Designing an antibody Fv against a HicB family antitoxin

The target is a bacterial HicB family antitoxin from a type II toxin-antitoxin system: MKYKGYEAIIEYDEEDRLFFGRVINIKDIIVFDGLSVDELEQSFQDVIDEYLADCQALNKTPEKPLSKSSSSINAG

The starting Fv, with heavy (H:) and light (L:) chains each numbered sequentially, is: VH: QVQLQESGPGLVAPSQSLSITCTVSGFPLTAHIINWVRQPPGKGLEWLGMILNYRAAFYNSALKSRLSISKDNSKSQVFLKMNSLHTDDTARYYCARQAFTFLDYWGQGTTVTVSS VL: DIVLTQSPASLSASVGETVTITCRASGNLNNHLAWYQQKQGKSPQLLVYYASNLLDGVPSRFSGSGSGTQYSLKINSLQPDDFGSYYCQHGTFDSITFGGGTKLEIK

The two are predicted to dock like this:
Amino acid sequence: MKYKGYEAIIEYDEEDRLFFGRVINIKDIIVFDGLSVDELEQSFQDVIDEYLADCQALNKTPEKPLSKSSSSINAG
Amino acid sequence: QVQLQESGPGLVAPSQSLSITCTVSGFPLTAHIINWVRQPPGKGLEWLGMILNYRAAFYNSALKSRLSISKDNSKSQVFLKMNSLHTDDTARYYCARQAFTFLDYWGQGTTVTVSS
Amino acid sequence: DIVLTQSPASLSASVGETVTITCRASGNLNNHLAWYQQKQGKSPQLLVYYASNLLDGVPSRFSGSGSGTQYSLKINSLQPDDFGSYYCQHGTFDSITFGGGTKLEIK
């Protein structure tokens, strides 16, 4: 799942019957949830938009995710 | 302007349930995690739990069996329920907005007294 | 579970003094540590995030430092408005933990 250059991995929680998402390849912690795929996609977009707004409000440079292809081969 | 405001019962009898409402404004509840924190008189801060954008919630493990956090995004409200109250549950109860892993805005808190 | 140990638990100081409050963790926090000020009868207020970043509007006499398992809040040149309680806090994707607090009192 991708939005504005950020990528997330998704898990389904059987016990609570919900999707849980986590943004990857950054140090900042960004998590989200949704009860359906459509709601999860909206949730992801919303948390990324608010992450960027929070960074601006706090005068913090937003982290840029590291490319998967860059991290898998060239990391020596 | 970001605001959070707690509304609770004030006085509750032991063994009963506590219900507190956090009403928020100035930010979208669908894009922010809300936390509940309490503070017994003269004591420190104790985290109770958090609720994500839609329904996922995480709880203080010591209290998890008695806690339920829910929300209604259309009303900009988050709800805390605690069952089987004891006098040790007397505290000021806060809701707070999370930014990253920190709590950047807090409500004024509401005092709940558990007494006969 | 991460445990945060604050020291001292209470501290008496005079206006104009410099004080340091410490927060020790049972494991690496990766700088996910914040400091809060709570004046008597008021809600906590965020002062420092990510261990050392001062929130806009917080006086520059406050500073946070540290890494790994040991963190500090320093207050230079204490003012009357600085007396109250101070808490460190750590957060993860699914939990938040507070230190036990430090009460800063006027001498």

All structures and outcomes here are model predictions, untested by experiment.

1. H:Ala56→Trp + L:Tyr49→Asp gives a large predicted loss against the starting design. The CDR-H2 tryptophan spreads onto Asp13, Phe19 and Phe20 of the target, whose residues carry no prefix. The framework aspartate gives up the tyrosine's packing and hydrogen bond with Leu58. Either the added bulk or the lost Leu58 contact could be responsible.

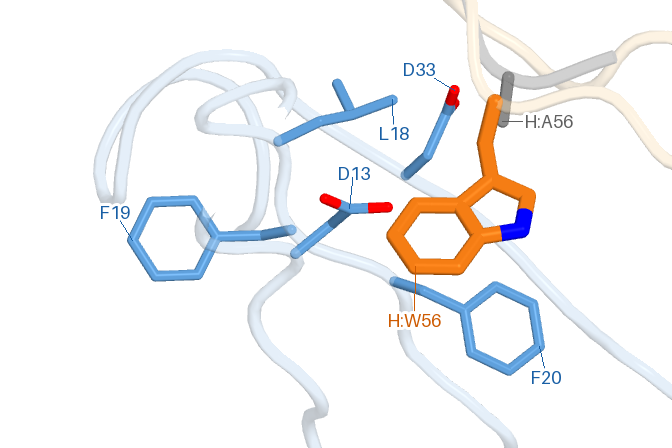
H:Ala56→Trp beside Asp13, Leu18, Phe20 and Asp33, with the old side chain gray, the new one orange and target residues blue. Dashes in these pictures mark polar contacts in a single prediction; only those that persist from model to model count as bonds in the text.

2. With H:Asn53→Arg + L:Tyr50→Lys, computed binding goes down sharply. The CDR-H2 arginine forms a salt bridge with Asp46, and the CDR-L2 lysine pairs with Asp28 and Glu63. That lysine also lies near Lys60, however, so repulsion or the cost of accommodating arginine may outweigh the new ion pairs.

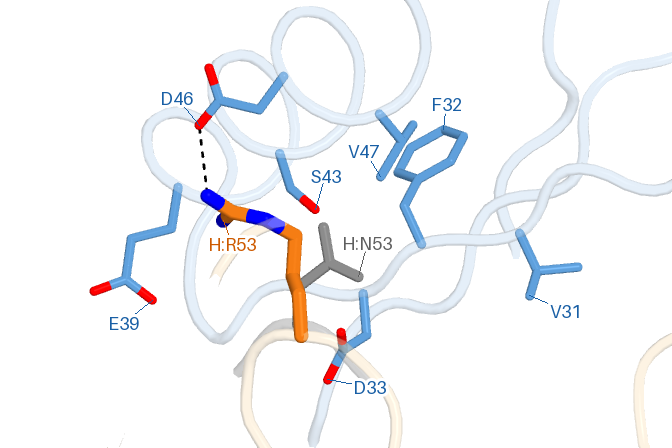
H:Asn53→Arg with target residues Asp33, Ser43, Asp46 and Val47.

3. H:Ala56→Lys + L:His32→Ile improves the modelled interface. Lysine keeps the backbone hydrogen bond to Asp33 and adds salt bridges with Asp13 and Asp16, while the CDR-L1 isoleucine only grazes Ile29, where histidine had packed. Matching the acidic patch is the likelier source of the gain. Both swaps are carried forward.

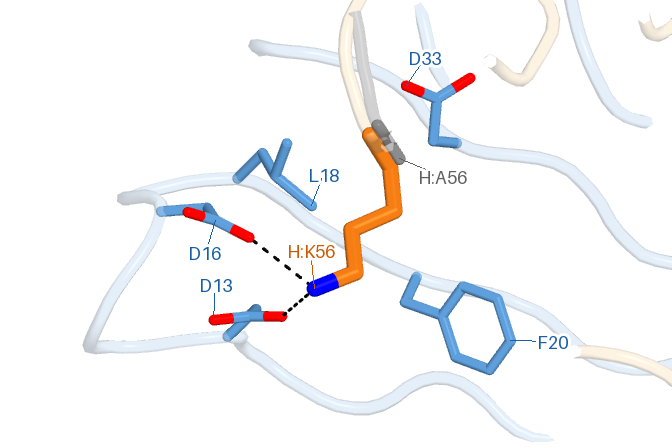
H:Ala56→Lys with target residues Asp13, Asp16, Leu18 and Asp33.

4. The design with H:Phe100→Pro + L:Asn30→Ser is expected to be a weaker binder than the best design so far. In CDR-H3, phenylalanine lies against Tyr51, Asp54, Cys55, Leu58 and Lys60, whereas proline reaches only Asp28 and Tyr51. Neither residue at L:30 engages the target steadily, which points toward the missing ring.

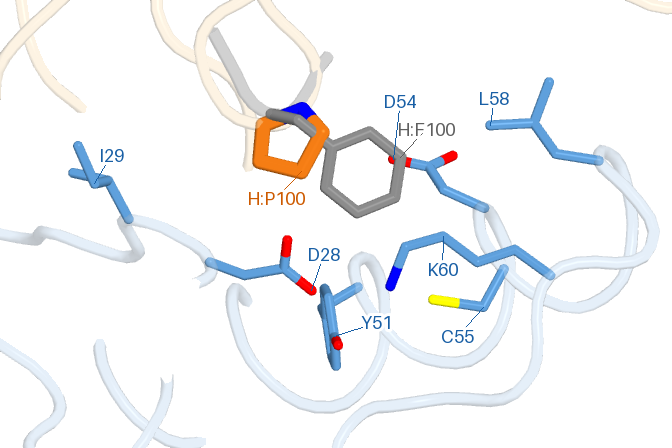
H:Phe100→Pro with target residues Asp28, Tyr51, Cys55 and Leu58.

5. H:Tyr54→Phe + L:Leu55→Lys brings a predicted loss. In CDR-H2, phenylalanine retains the contacts with Asp33, Glu39 and Ser43, although these polar neighbours may prefer a hydroxyl. The CDR-L2 swap removes a faint contact with Leu58, and L:Tyr49 also leaves that residue. The two effects cannot be separated.

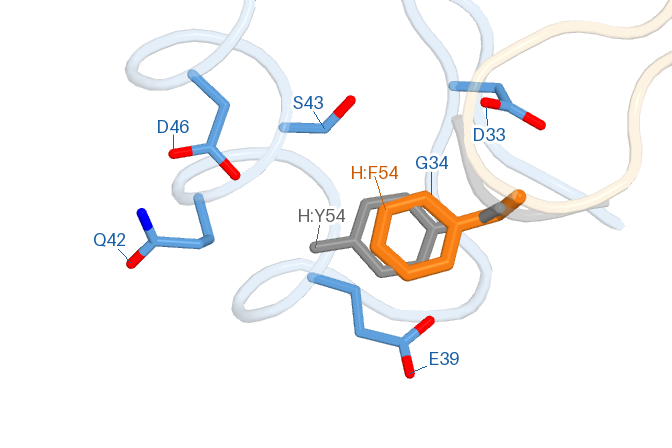
H:Tyr54→Phe with target residues Asp33, Glu39 and Ser43.

6. After H:Asn53→Phe + L:Asn30→Tyr, the modelled interface deteriorates. Phenylalanine meets Phe32 and Val47 but forfeits the hydrogen bond to Ser43, and the tyrosine finds no lasting partner. Taken with the earlier arginine, this suggests that large side chains fit poorly at H:53.

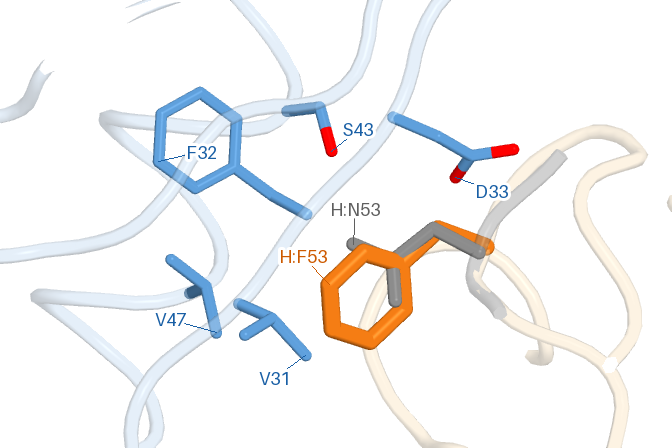
H:Asn53→Phe with target residues Phe32, Ser43 and Val47.

7. H:Arg55→Trp + H:Phe102→Trp leaves computed binding about level, and neither swap is kept. H:Trp55 trades hydrogen bonds to the Asp16 and Arg17 backbone for a bond to Glu39 and broader packing around Gly34. In CDR-H3, H:Trp102 settles against Leu58. Losses elsewhere, including the H:Asn53 backbone bond to Asp33, may offset these additions.

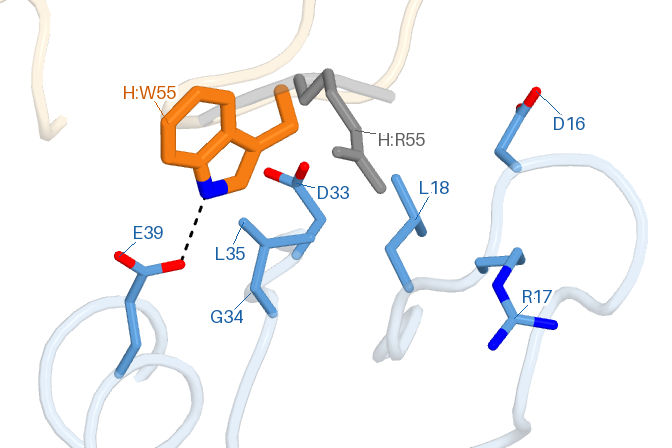
H:Arg55→Trp with target residues Asp16, Arg17, Leu35 and Glu39.

8. For H:Leu52→Pro + L:Asn30→Lys, the predicted loss is large. The CDR-H2 leucine covers Phe20, Val31, Phe32 and Asp33, but proline keeps only Val31. Nearby, H:Asn53 loses its backbone bond to Asp33 and H:Arg55 releases Asp16 and Arg17, suggesting that proline here distorts the loop. The lysine merely brushes Lys27.

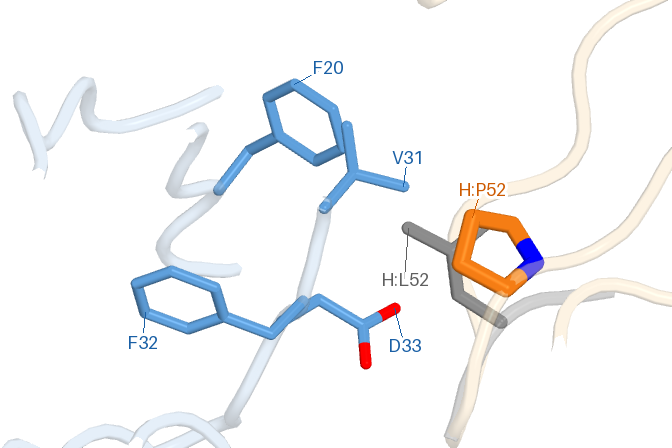
H:Leu52→Pro with target residues Phe20, Val31, Phe32 and Asp33.

9. H:Ala31→Pro + H:Tyr54→Arg + L:Phe93→Ile makes little predicted difference and is set aside. The CDR-H1 proline sits more snugly against helix residues Asp46, Val47 and Glu50, and arginine forms a salt bridge with Glu39. In CDR-L3, isoleucine exchanges Phe20 for Arg22, Ile29 and Val31. Contacts thus seem to be redistributed without net benefit.

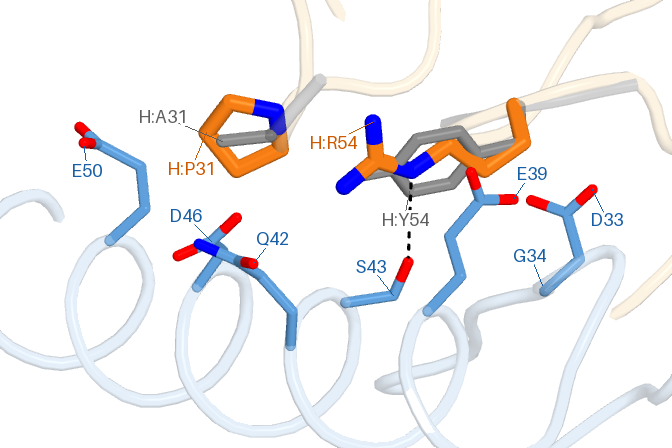
H:Tyr54→Arg + H:Ala31→Pro with target residues Glu39, Ser43, Asp46 and Glu50.

10. With H:Phe100→Tyr + H:Thr101→Leu + L:Tyr49→Val, computed binding is essentially unchanged, so the best design so far stands. Tyrosine makes hydrogen bonds to Asp28 and the Ile29 backbone but leaves Cys55, Leu58 and Lys60, while L:Tyr50 loses its own bond to Asp28. Leucine and valine preserve the packing on Ile29 and Leu58, respectively. The exchanges apparently balance.

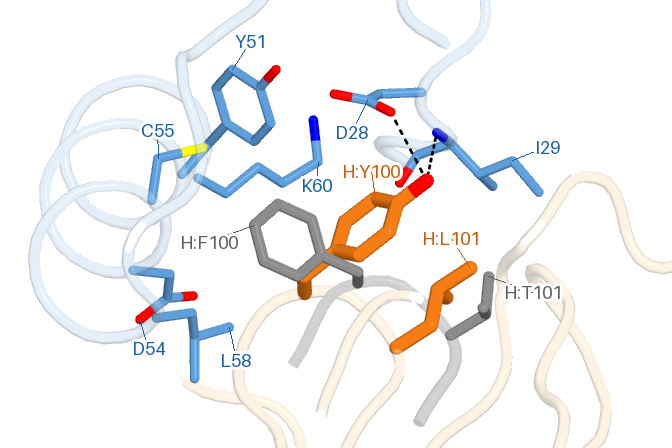
H:Phe100→Tyr + H:Thr101→Leu with target residues Asp28, Ile29, Tyr51 and Leu58.

11. H:Tyr54→Gln + H:Ala99→Val yields a predicted gain, and both swaps are carried forward. Glutamine drops Ser43 but still holds Asp33 and Glu39, and the CDR-H3 valine rests against Asp54, which alanine scarcely reached. H:Pro28 and H:Asn53 gain packing on Glu50 and Phe32, respectively, although H:Arg55 releases Asp16 and Arg17. Better filling at H:99 and a slimmer polar residue at H:54 may both help.

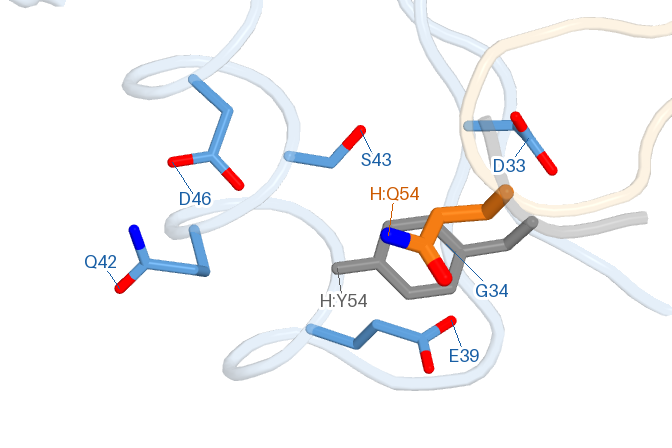
H:Tyr54→Gln with target residues Asp33, Glu39 and Ser43.

12. The design with H:Phe100→Tyr + L:Gly91→Arg is expected to be a much weaker binder. The contacts explain little: tyrosine keeps the phenylalanine's partners, the CDR-L3 arginine leans on Ile29, and H:Arg55 loses a salt bridge with Glu39. Because the tyrosine is tolerated in design 10, suspicion falls on putting a long, charged side chain where glycine had none.

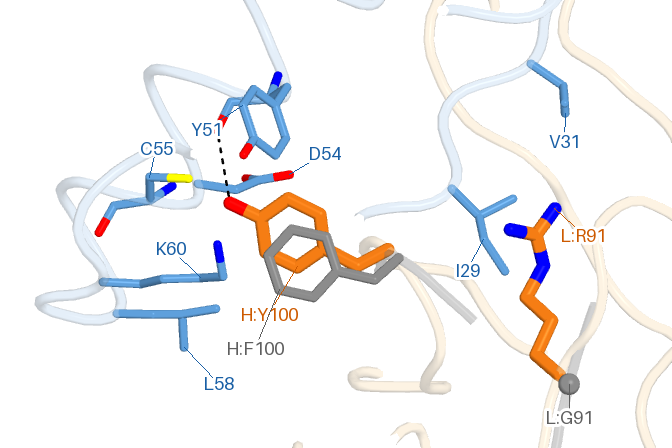
H:Phe100→Tyr + L:Gly91→Arg with target residues Ile29, Tyr51, Cys55 and Leu58.

13. On making H:Leu52→Met + H:Ala57→Lys, computed binding goes down. Methionine touches the same residues as leucine, the new CDR-H2 lysine forms a salt bridge with Asp16, and H:Lys56 adds one with Glu15. These contacts do not account for the decline, though ordering flexible side chains may carry a cost.

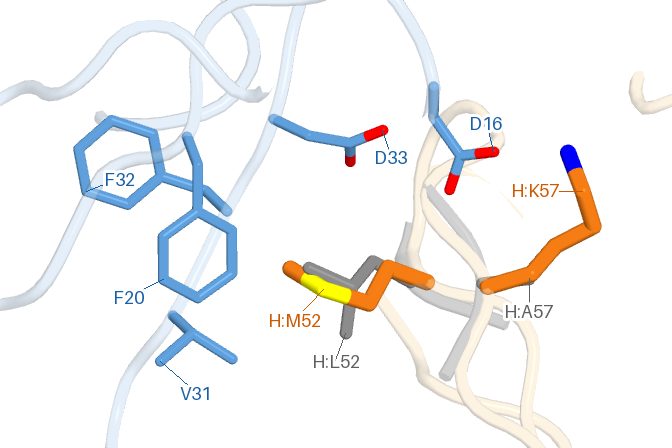
H:Leu52→Met + H:Ala57→Lys with target residues Asp16, Phe20, Val31 and Asp33.

14. With H:Leu52→Phe + H:Asn53→Pro + L:Gly91→Ala, computed binding goes up, and all three swaps are carried forward. Phenylalanine covers Phe20, Val31 and Asp33. Proline gives up the asparagine's hydrogen bonds and nestles against Val31, Phe32 and Val47, while alanine, like glycine, hardly reaches Ile29. An aromatic ring beside a compact, rigid residue plausibly suits this hydrophobic patch, but no swap is tested alone.

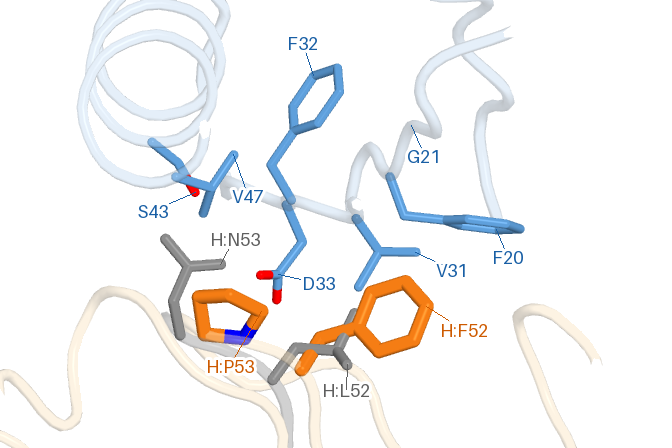
H:Asn53→Pro + H:Leu52→Phe with target residues Phe20, Val31, Phe32 and Val47.

15. H:Arg55→Glu + L:Asn30→Asp is predicted to be roughly neutral and is not retained. Despite the charge reversal, glutamate keeps the packing on Leu18 and Leu35 and the backbone bond to Asp33. Tryptophan also keeps that bond in design 7, so the main chain may matter most at H:55. The aspartate adds a salt bridge with Lys27, without evident benefit.

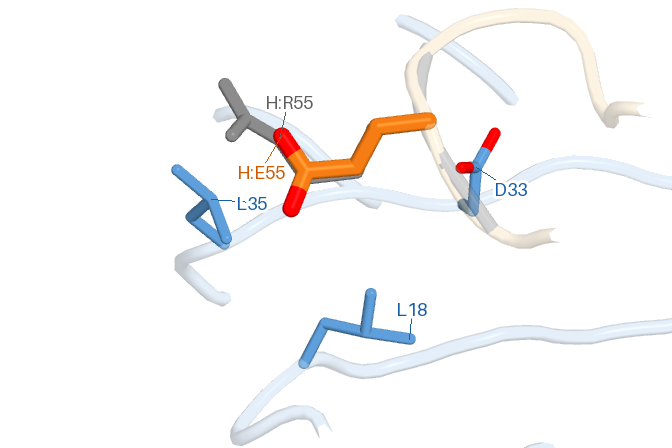
H:Arg55→Glu with target residues Leu18, Asp33 and Leu35.

16. Under H:His32→Ser + L:Asn30→Ser + L:Tyr49→Arg, the modelled interface deteriorates markedly. The CDR-H1 histidine lies against Glu50 and hydrogen-bonds to Asp54, and its shorter replacement reaches neither. L:Ser30 still touches Lys27 but lacks the backbone bond. Arginine gains Leu58 packing and a salt bridge with Asp54, leaving the lost histidine a plausible, though unproven, cause.

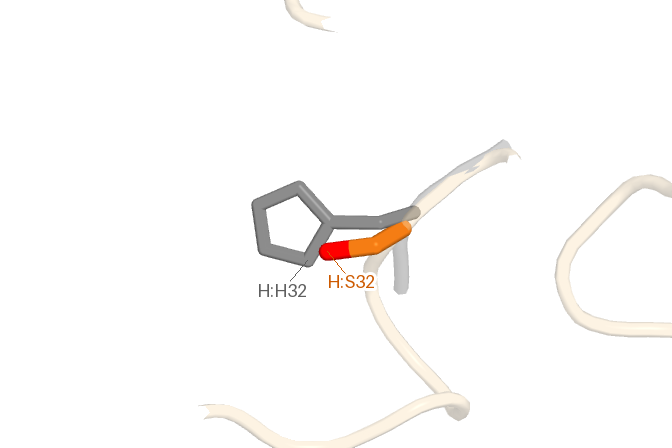
H:His32→Ser, with the old binder laid onto the new pose and no target residue close enough to draw.

17. L:Ile32→Leu + L:Thr92→Met holds computed binding about steady, and neither swap is adopted. Leucine meets Lys27 as isoleucine does, and the CDR-L3 methionine, like threonine, only skims Ile29. A conservative swap paired with a peripheral one seems to offer the target little that is new.

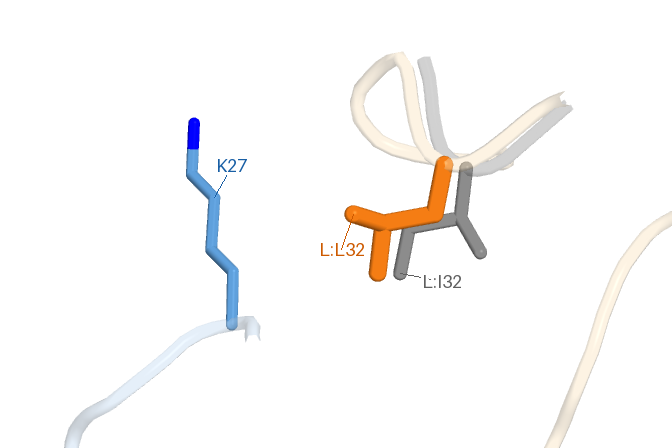
L:Ile32→Leu with target residue Lys27.

18. H:Ala31→Val + L:Asn30→Asp + L:Tyr50→Met is expected to bind about as well as the best design so far, which stays in place. Valine keeps Glu50 and trades Val47 for Asp46, and aspartate again pairs with Lys27. Methionine also contacts Lys27 but loses the tyrosine's hydrogen bond to Asp28, suggesting that this bond is replaceable.

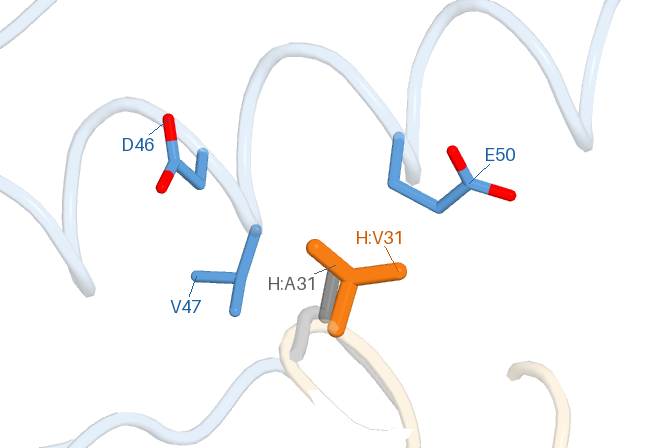
H:Ala31→Val with target residues Asp46, Val47 and Glu50.

The best design overall is design 14, which is expected to be a much stronger binder than the start and has a confidently modelled interface. It carries H:Leu52→Phe + H:Asn53→Pro + H:Tyr54→Gln + H:Ala56→Lys + H:Ala99→Val + L:His32→Ile + L:Gly91→Ala.

Its sequence is: VH: QVQLQESGPGLVAPSQSLSITCTVSGFPLTAHIINWVRQPPGKGLEWLGMIFPQRKAFYNSALKSRLSISKDNSKSQVFLKMNSLHTDDTARYYCARQVFTFLDYWGQGTTVTVSS VL: DIVLTQSPASLSASVGETVTITCRASGNLNNILAWYQQKQGKSPQLLVYYASNLLDGVPSRFSGSGSGTQYSLKINSLQPDDFGSYYCQHATFDSITFGGGTKLEIK

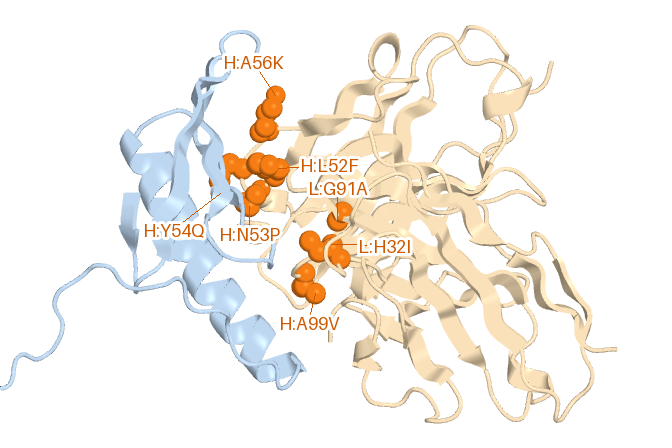
The whole final complex, with the target pale blue, the binder pale orange and side chains that differ from the start as orange spheres.

The predictions favor a binder whose CDR-H2 lies against the target's strands, with the backbone of H:54 to H:56 hydrogen-bonded to Asp33. The preferred combination has phenylalanine at H:52 and proline at H:53 over the patch formed by Phe20, Val31, Phe32 and Val47, a polar glutamine at H:54, and lysine at H:56 reaching Asp13 and Asp16. On the helical side, it has histidine at H:32 beside Glu50 and Asp54, and an aromatic ring at H:100 against Tyr51. The light chain adds contacts with Arg22, Lys27 and Asp28, while H:31 and H:55 accept varied side chains.

Because the swaps come in groups, individual preferences remain inferences. With that caution, the predictions argue against proline at H:52 or H:100, bulky residues at H:53 or a tryptophan at H:56, a short side chain at H:32, and the charged replacements tried at L:49, L:50 and L:91. They favor preserving the close hydrophobic fit and the backbone bonds, since extra salt bridges often bring no predicted gain.